Editing a minibinder against an archaeal 3-ketoacyl-ACP reductase

The target is an archaeal 3-ketoacyl-ACP reductase: MNLLKDKIVLITGASKGLGRAIAEKFSAEGARIAINYNHDARSAELLREKLPGSEIFQADVSSHDSVKNMIEEIHKKMGTIDILVNNAGMWHLLSWDDFDDAKVNEMISVNLMGQIYAAKECLEDIKKNKGIIINMASNAGVGTAASNTTFYSISKAGVIMLTKRLAFDLSGTGVRVNAIAPGWIETDMTIGGKTSEEIKNLEHSFISRTSLKMFGKPEYIADAALFLATDASKYMNGQVLVVDGGRIDNLTHSL

The starting minibinder is: GEEEELKAMLRSLLARVQGSDAPAESFQFEFMLIWERVQKSGIKTPEIKSLQDQVSEAINDLMN

Predicted complex (target, then binder):
């Protein structure tokens, strides 16, 4: 349907996982993807080969200079950015008894500062193009009862506030800024030698935590991203779109 | 016993993550459940902690 024909889209952390799913969905709608990766050049190159008009760009999103250099390279190879998808992320489980400053700081640096840096360096382009910013938060940042996610949740709550503040700060520019808060995604049950009973127990435990009683899939997140990237969502700004199957252990539900 | 079962679960998860191209979110729920069991057990041996760190690192390799 070419909903994103000739749009230049930067996706951070695009070579694998949800970033790749979004890249593939947007490219199928005619977008030209600036594929960011940090360490996995091979996965990024394989994706580039599948996606017409795309290019790959190495950057560590936690480094402002690295992000700035990446934007300069995008300008040389592709042009100005219409859409930013802030997807790159870092995830650690930590309890208060297992506190680790370095892991907490790493999550803040990648998950929050990395999105701030990418937004900052894309801002001139996006304002000029009346473009779109989509920030990948998490339902952890909205608030769930998931154990040992306190500091990850803080980093993703920061992304939610960034989304709201940036939408406000860009008032009158025509730019829209929204977030997606995913739940977790279908487990690959076929790898690692699990028994049929172990697989069934894991599936039951997972689906019982959602009101839809179903697994999440990467394409559900990519569909939400596409909705936020098109005129279908033109009256949405500063919002968080929760895509998690209706998690029933949400802290906000216990109020 | 329980420590041997927890190690086996962590090693199985680690192997699946290391061999995967799936999103990191595909493994996070299972890892959280195993982590909860480790906490409830009170087991804090160096081997369990090392396996937990290895799984965490492998999941982050999927996140780019």
């Amino acid at each position: 349907m070419n909903l994103l024909k000739d749009k230049i889209v930067l996706i951070t952390g695009a070579s694998k996982g949800l970033g790749r799913a979004i890249a593939e969905k947007f490219s199928a709608e005619g977008a030209r993807i600036a594929i960011n990766y940090n360490h996995d050049a091979r996965s990024a190159e394989l994706l580039r080969e599948k996606l017409p008009g795309s290019e790959i760009f190495q950057a560590d999103v936690s480094s402002h200079d690295s992000v700035k250099n990446m934007i300069e390279e995008i300008h040389k190879k592709m042009g100005t950015i219409d859409i930013l998808v802030n997807n790159a992320g870092m995830w650690h489980l930590l309890s208060w008894d297992d506190f680790d400053d370095a892991k907490v700081n790493e999550m803040i640096s990648v998950n929050l500062m990395g999105q701030i840096y990418a937004a900052k360096e894309c801002l001139e382009d996006i304002k000029k193009n009346k473009g779109i910013i989509i920030n990948m938060a998490s339902n952890a940042g909205v608030g769930t009862a998931a154990s040992n996610t306190t500091f990850y949740s803080i980093s993703k709550a920061g992304v939610i506030m960034l989304t709201k503040r940036l939408a406000f700060d860009l008032s009158g520019t025509g730019v829209r800024v929204n977030a997606i808060a995913p739940g977790w995604i279908e487990t690959d049950m076929t790898i690692g030698g699990k028994t049929s009973e172990e697989i069934k127990n894991l599936e039951h435990s997972f689906i019982s935590r959602t009101s839809l009683k179903m697994f999440g899939k990467p394409e559900y997140i990519a569909d939400a991203a596409l909705f936020l990237a098109t005129d279908a969502s033109k009256y949405m700004n500063g919002q968080v779109l929760v895509v998690d199957g209706g998690r029933i252990d949400n802290l906000t539900h216990s109020l | 016993g329980e420590e041997e079962e927890l190690k086996a679960m962590l090693r199985s998860l680690l192997a699946r993550v290391q061999g995967s191209d799936a999103p990191a979110e595909s493994f996070q729920f299972e890892f959280m459940l195993i982590w909860e069991r480790v906490q409830k057990s009170g087991i804090k041996t160096p081997e369990i902690k090392s396996l937990q760190d290895q799984v965490s690192e492998a999941i982050n390799d999927l996140m780019n």

All structures here are computed rather than measured, as is each verdict on whether an edit strengthens, weakens or maintains binding.

The first mutant changes binder glutamate 36 to phenylalanine and leucine 62 to valine, and predicted affinity falls. In the starting design, Glu36 hydrogen-bonds to target Ser147, while Leu62 only grazes target Lys16. The mutant cannot be placed reliably on the target, so there are no new contacts to explain the decline. The starting design remains the parent.

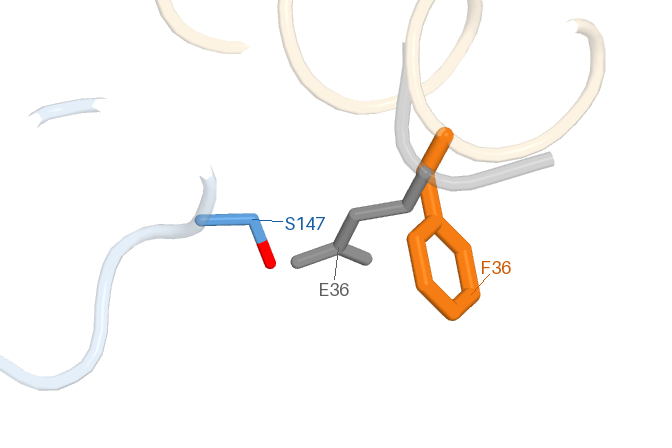
Glutamate 36 to phenylalanine beside target Ser147, with the old side chain in gray, the new in orange and the target in blue. Here and below, any dashes link polar atoms that lie close in one sampled model; some don't hold up in repeat predictions, and the text doesn't count them.

Changing asparagine 64 to aspartate, at the binder's C-terminus, is predicted to boost binding. Asn64 only brushes the target's loops, whereas Asp64 settles against target Lys16, Asn38, His39 and Asp40 and hydrogen-bonds to the backbone of the latter three. A carboxylate is a good acceptor for backbone NH groups, which probably lets it anchor the end of the binder. This mutant becomes the parent.

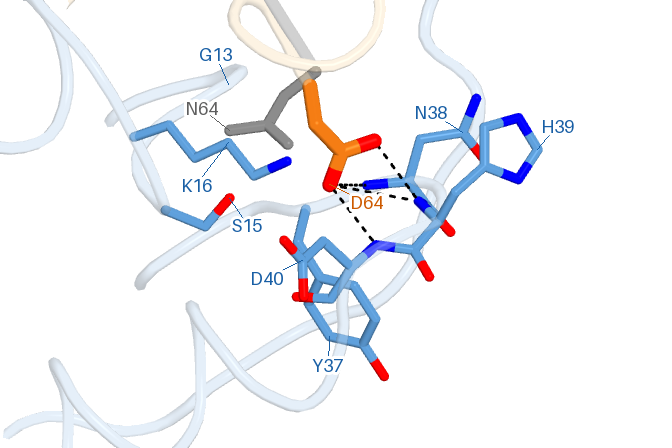
Asparagine 64 to aspartate, with target Lys16, Asn38, His39 and Asp40.

With glutamine 39 to leucine in helix 2 and asparagine 60 to lysine in helix 3, predicted affinity decreases sharply. Leu39 cannot make the hydrogen bond that Gln39 forms with target Asn148. Asn60 lies against target Met90 and Trp91 and bonds to the Trp91 backbone; Lys60 instead meets target His92 and pairs with Glu106. The new salt bridge seems a poor exchange for the lost hydrogen bonds, though neither edit can be blamed alone. The parent stays.

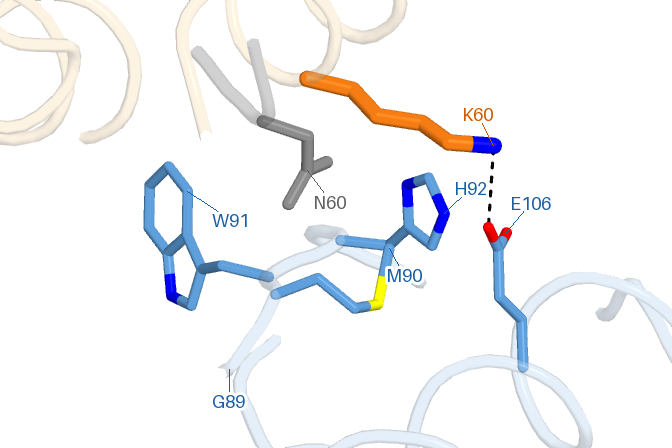
Asparagine 60 to lysine, with target Met90, Trp91, His92 and Glu106.

Tryptophan 35 to phenylalanine, in helix 2, leaves predicted affinity about the same. Both rings rest on target Leu93 and Asn148, suggesting that the smaller aromatic covers this patch adequately. The parent keeps Trp35.

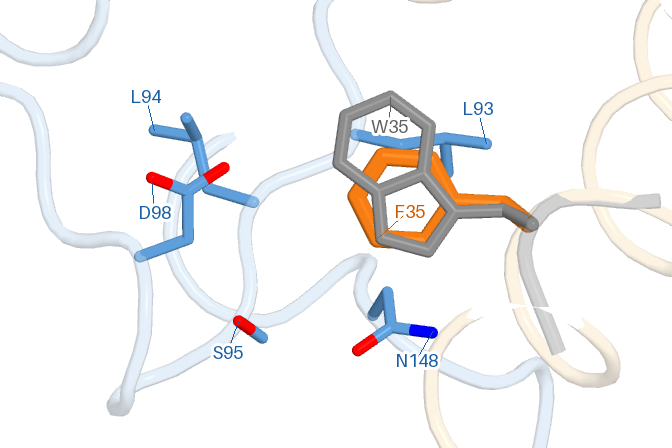
Tryptophan 35 to phenylalanine, near target Leu93 and Asn148.

Leucine 62 to phenylalanine, in helix 3, is predicted to diminish binding. Either side chain only skims target Lys16, so the larger ring adds no real packing. Elsewhere, binder Asp21 loses its bonds to target Arg20, but the local contacts do not explain the result. The edit is dropped.

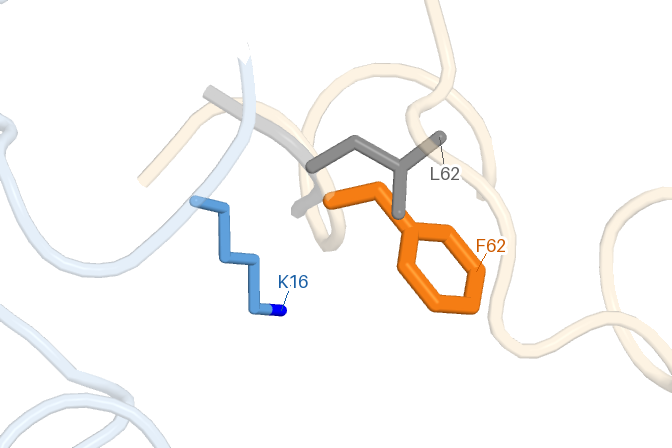
Leucine 62 to phenylalanine, beside target Lys16.

The next mutant changes phenylalanine 27 to methionine in helix 2, and predicted affinity decreases. Phe27 makes only glancing contact with target Thr187, and Met27 has no lasting contact at all. So small a loss explains little; the ring may instead support the binder's own fold. Phe27 is retained.

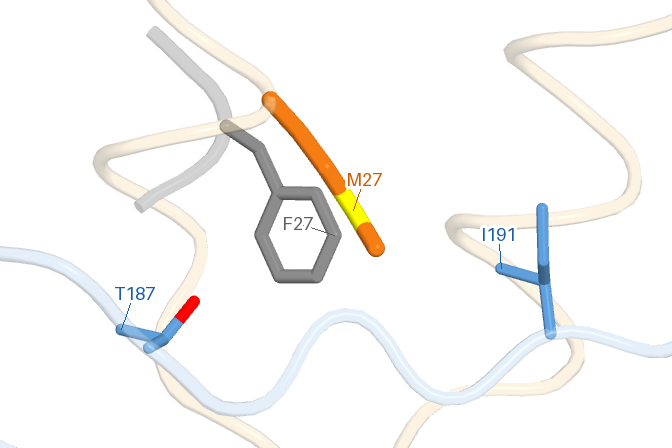
Phenylalanine 27 to methionine, with target Thr187 and Ile191.

Glutamate 36 to leucine, serine 56 to aspartate and isoleucine 59 to tyrosine are together predicted to diminish binding. On helix 3, Asp56 keeps the hydrogen bond to target His92 and adds a salt bridge to target Lys103, while Tyr59 lies on target Trp91 as isoleucine does. On helix 2, Leu36 gives up the hydrogen bond to target Ser147. That loss may outweigh the gains, since both mutants with a hydrophobic residue at 36 fare worse, but neither isolates it. The parent is unchanged.

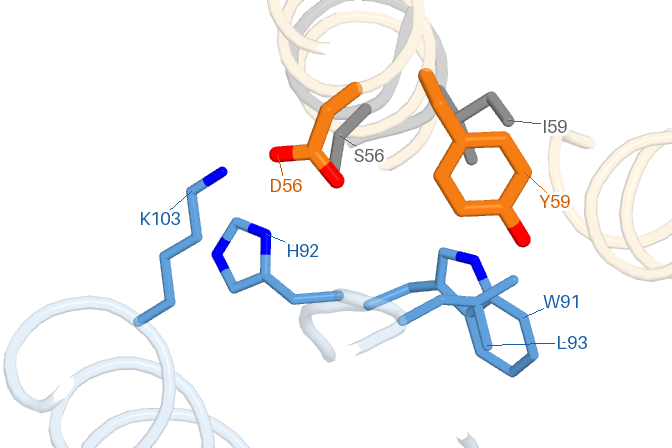
Serine 56 to aspartate and isoleucine 59 to tyrosine, with target Trp91, His92 and Lys103.

Combining methionine 32 to tyrosine in helix 2 with aspartate 61 to alanine in helix 3 leaves predicted affinity essentially level. Tyr32 preserves methionine's contacts with target Ala146, Ser147 and Trp184, reaches target Leu93, and hydrogen-bonds to the Ser147 backbone. Binder residue 61 bonds to target Lys16 through its main chain, so alanine serves as well. Losses elsewhere, including the bond from binder Ser26 to target Glu186, may offset the gains. The mutant is not carried forward.

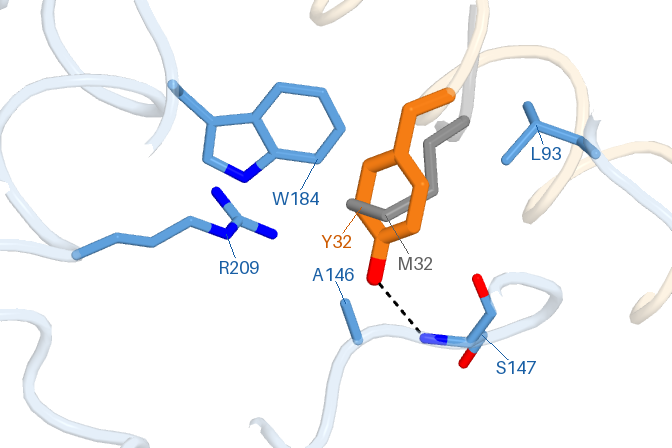
Methionine 32 to tyrosine, among target Leu93, Ala146, Ser147 and Trp184.

When proline 23 to alanine is paired with aspartate 64 to proline, predicted affinity falls steeply. In the loop before helix 2, Ala23 still touches target Gly17 but no longer reaches target Pro218. Pro64 has no side-chain acceptor and forfeits the hydrogen bonds to the backbone of target Asn38, His39 and Asp40. Losing that anchor is the likelier cause, although the edits are not separated. Both are discarded.

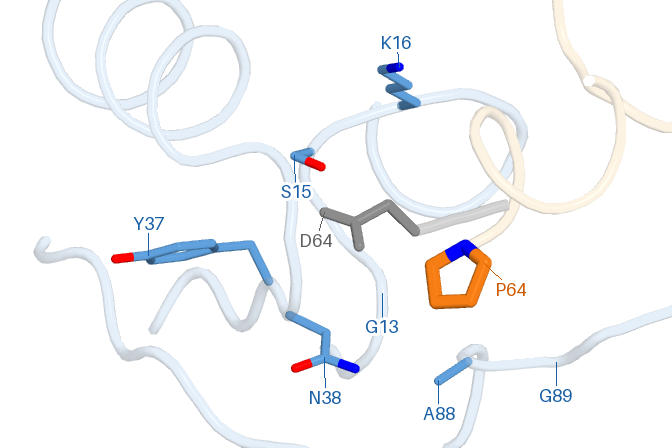
Aspartate 64 to proline, with target Gly13, Asn38, Ala88 and Gly89.

A mutant carrying arginine 16 to alanine, glutamate 30 to serine and aspartate 64 to glutamate is predicted to diminish binding. Ala16, in helix 1, loses arginine's packing against target Ile191 and Gly192, and Ser30, in helix 2, hardly reaches target Leu202. Glu64 keeps its charge, but of the backbone bonds only the one to target His39 survives. Glutamate may be too long for this loop, though the lost packing could matter as much. The parent stands.

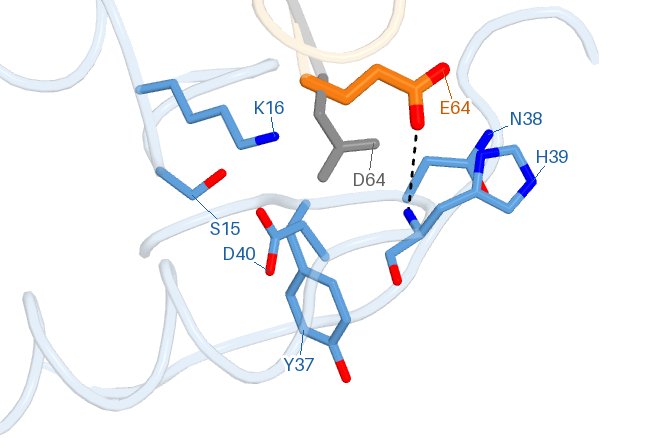
Aspartate 64 to glutamate, with target Asn38, His39 and Asp40.

With proline 23 to glycine, serine 26 to alanine and methionine 32 to tyrosine, predicted affinity rises. Tyr32 again adds contact with target Leu93 and a bond to the target Ser147 backbone. Gly23 largely lets go of the target, while Ala26 stays on target Thr187 without serine's bond to target Glu186. Tyr32 brought no net gain in its earlier pairing, so it cannot simply take the credit; a more flexible loop and a helix-favoring alanine may help seat helix 2. Binder Asp21 also parts from target Arg20, so that pair appears dispensable. All three edits enter the parent.

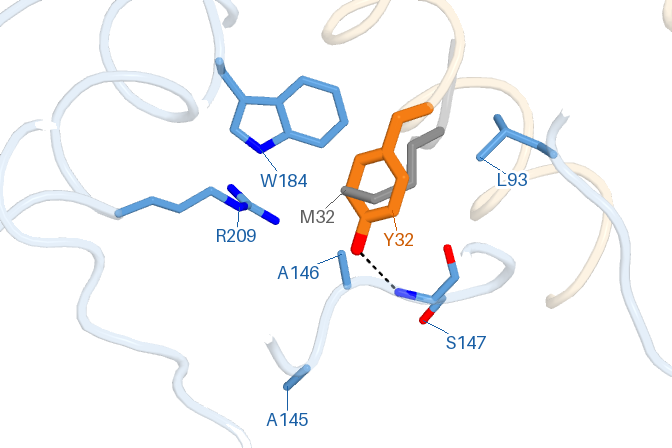
Methionine 32 to tyrosine, with target Leu93, Ser147, Trp184 and Arg209.

Glutamate 30 to isoleucine comes with tryptophan 35 to phenylalanine, and predicted affinity increases. Glu30 pairs with target Lys194 and leans on Leu202, whereas Ile30 makes a hydrophobic contact with target Ile191. Phe35 holds the same contacts as tryptophan, and nearby binder Gln39 switches its hydrogen bond from target Asn148 to Ser95. Because Phe35 alone was neutral in an earlier parent, Ile30 is the likelier contributor, perhaps because nonpolar packing is worth more here than a salt bridge. This mutant is the new parent.

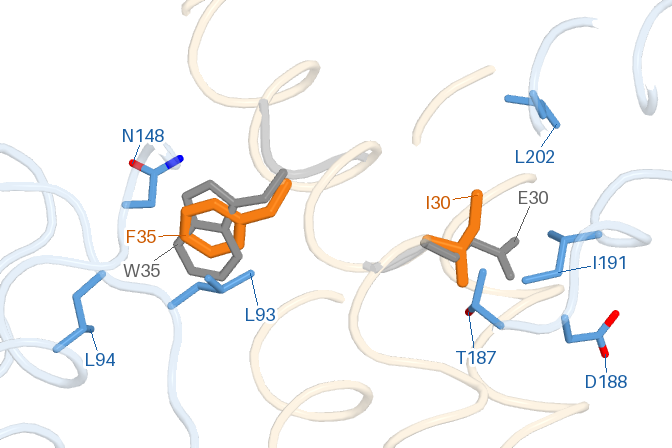
Glutamate 30 to isoleucine and tryptophan 35 to phenylalanine, with target Leu93, Asn148, Ile191 and Leu202.

Aspartate 61 to alanine, now on its own, makes little difference to predicted affinity. In this parent Asp61 scarcely reaches target Lys16, and Ala61 has no persistent contact, so there seems to be little to lose. Asp61 stays.

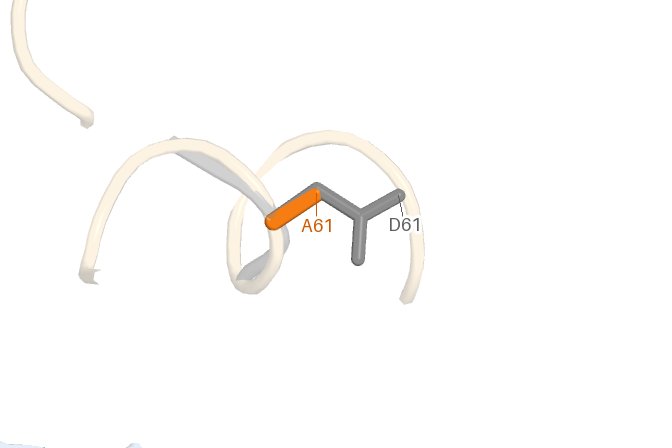
Aspartate 61 to alanine, with no target residue near enough to draw.

After the edit of serine 12 to asparagine in helix 1, predicted affinity holds roughly steady. Ser12 sits at the fringe of target Ile191 and Gly192, and the longer amide finds no regular partner, consistent with a peripheral position. The parent keeps serine.

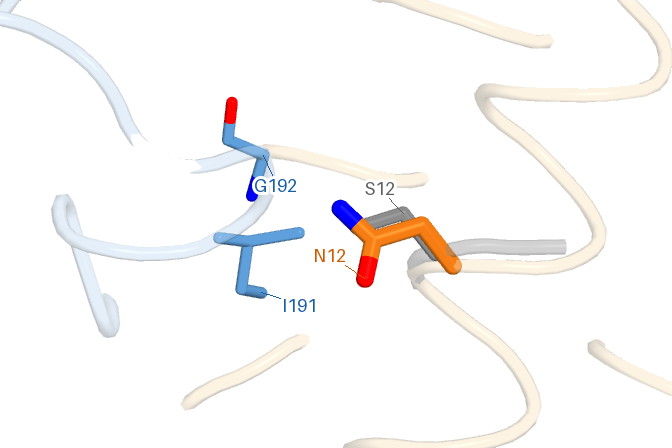
Serine 12 to asparagine, with target Ile191 and Gly192.

Phenylalanine 31 to tyrosine in helix 2 and methionine 63 to phenylalanine in helix 3 leave predicted binding much as it was. Tyr31 still covers target Trp91 and Leu93, and Phe63 takes over methionine's contacts with target Gly89, Met90 and Trp91. This surface apparently accepts more than one bulky side chain. Neither edit is adopted.

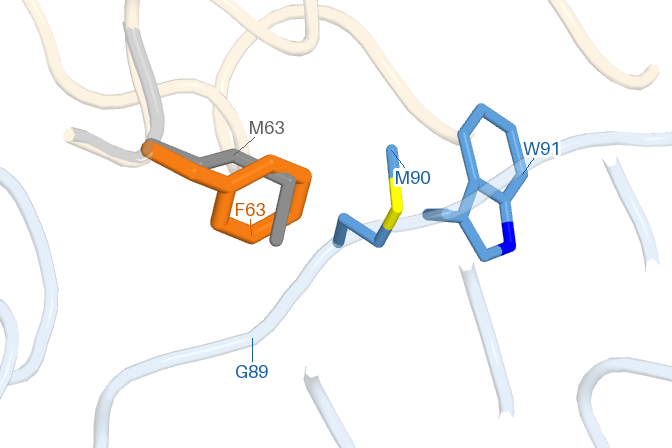
Methionine 63 to phenylalanine, against target Gly89, Met90 and Trp91.

Glutamate 25 to leucine together with aspartate 64 to tyrosine is predicted to diminish binding greatly. In helix 2, Leu25 still contacts target Leu18 and Ile185 but cannot make glutamate's hydrogen bond to the Leu18 backbone. Tyr64 abandons target Ser15, Asn38, His39 and Asp40 for target Gly89 and Val110, bonding to the Gly89 backbone. Each edit removes a carboxylate that engages target backbone, and both may contribute. The parent is kept.

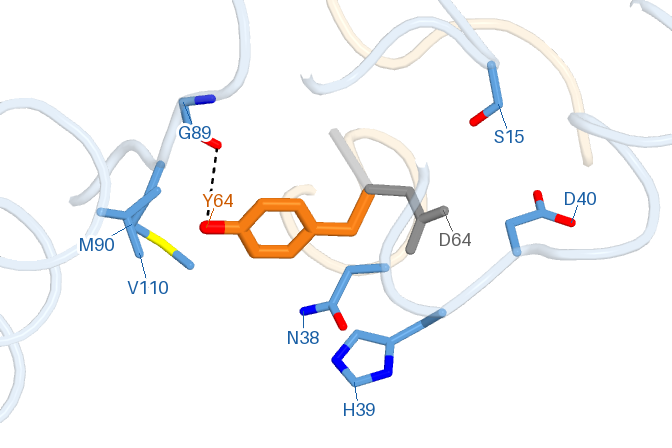
Aspartate 64 to tyrosine, with target Ser15, Asn38, His39, Asp40, Gly89 and Val110.

The best design overall carries Gly23, Ala26, Ile30, Tyr32, Phe35 and Asp64. Its predicted affinity is far above that of the starting design, and its interface is modelled with confidence.

Its sequence is: GEEEELKAMLRSLLARVQGSDAGAEAFQFIFYLIFERVQKSGIKTPEIKSLQDQVSEAINDLMD

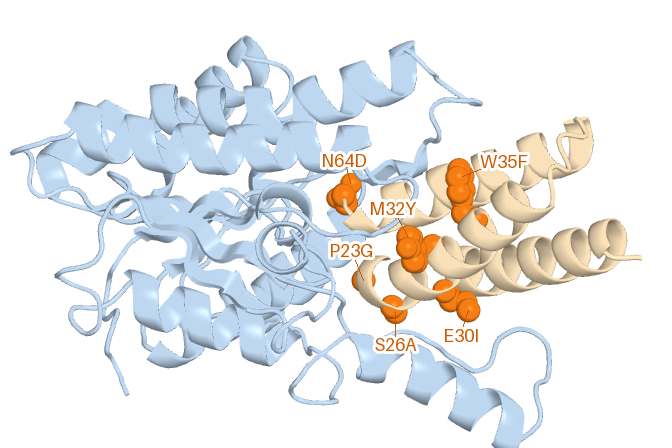
The whole final complex, with the target in pale blue, the binder in pale orange and side chains that differ from the start as orange spheres.

Against this target, the predictions most clearly favor a short carboxylate at binder position 64, where aspartate bonds to target Ser15 and the backbone of Asn38, His39 and Asp40. Asparagine does less well, as does every mutant with glutamate, proline or tyrosine there, although those three carry other edits.

Along helix 2, the favored design presents hydrophobic and aromatic side chains: Phe29 on target Trp184 and Phe206, Ile30 on target Ile191, and rings at 31, 32 and 35 around target Leu93. Gly23 and Ala26 are supported only in combination with Tyr32. On helix 3, Ile59 and a bulky nonpolar residue at 63 cover target Trp91.

Polar contacts border this packing. Binder Glu25, Glu36, Gln39, Ser56 and Asn60 hydrogen-bond to target Leu18, Ser147, Ser95, His92 and Trp91, respectively, and binder Arg16, Lys49 and Asp53 pair with target Asp188, Asp98 and Lys103. Judging from combined edits, the predictions disfavor hydrophobic replacements at 25, 36 and 39 and lysine at 60. Single edits argue against methionine at 27 and phenylalanine at 62, even though both positions lie at the edge of the interface, while those tried at 12 and 61 make little predicted difference.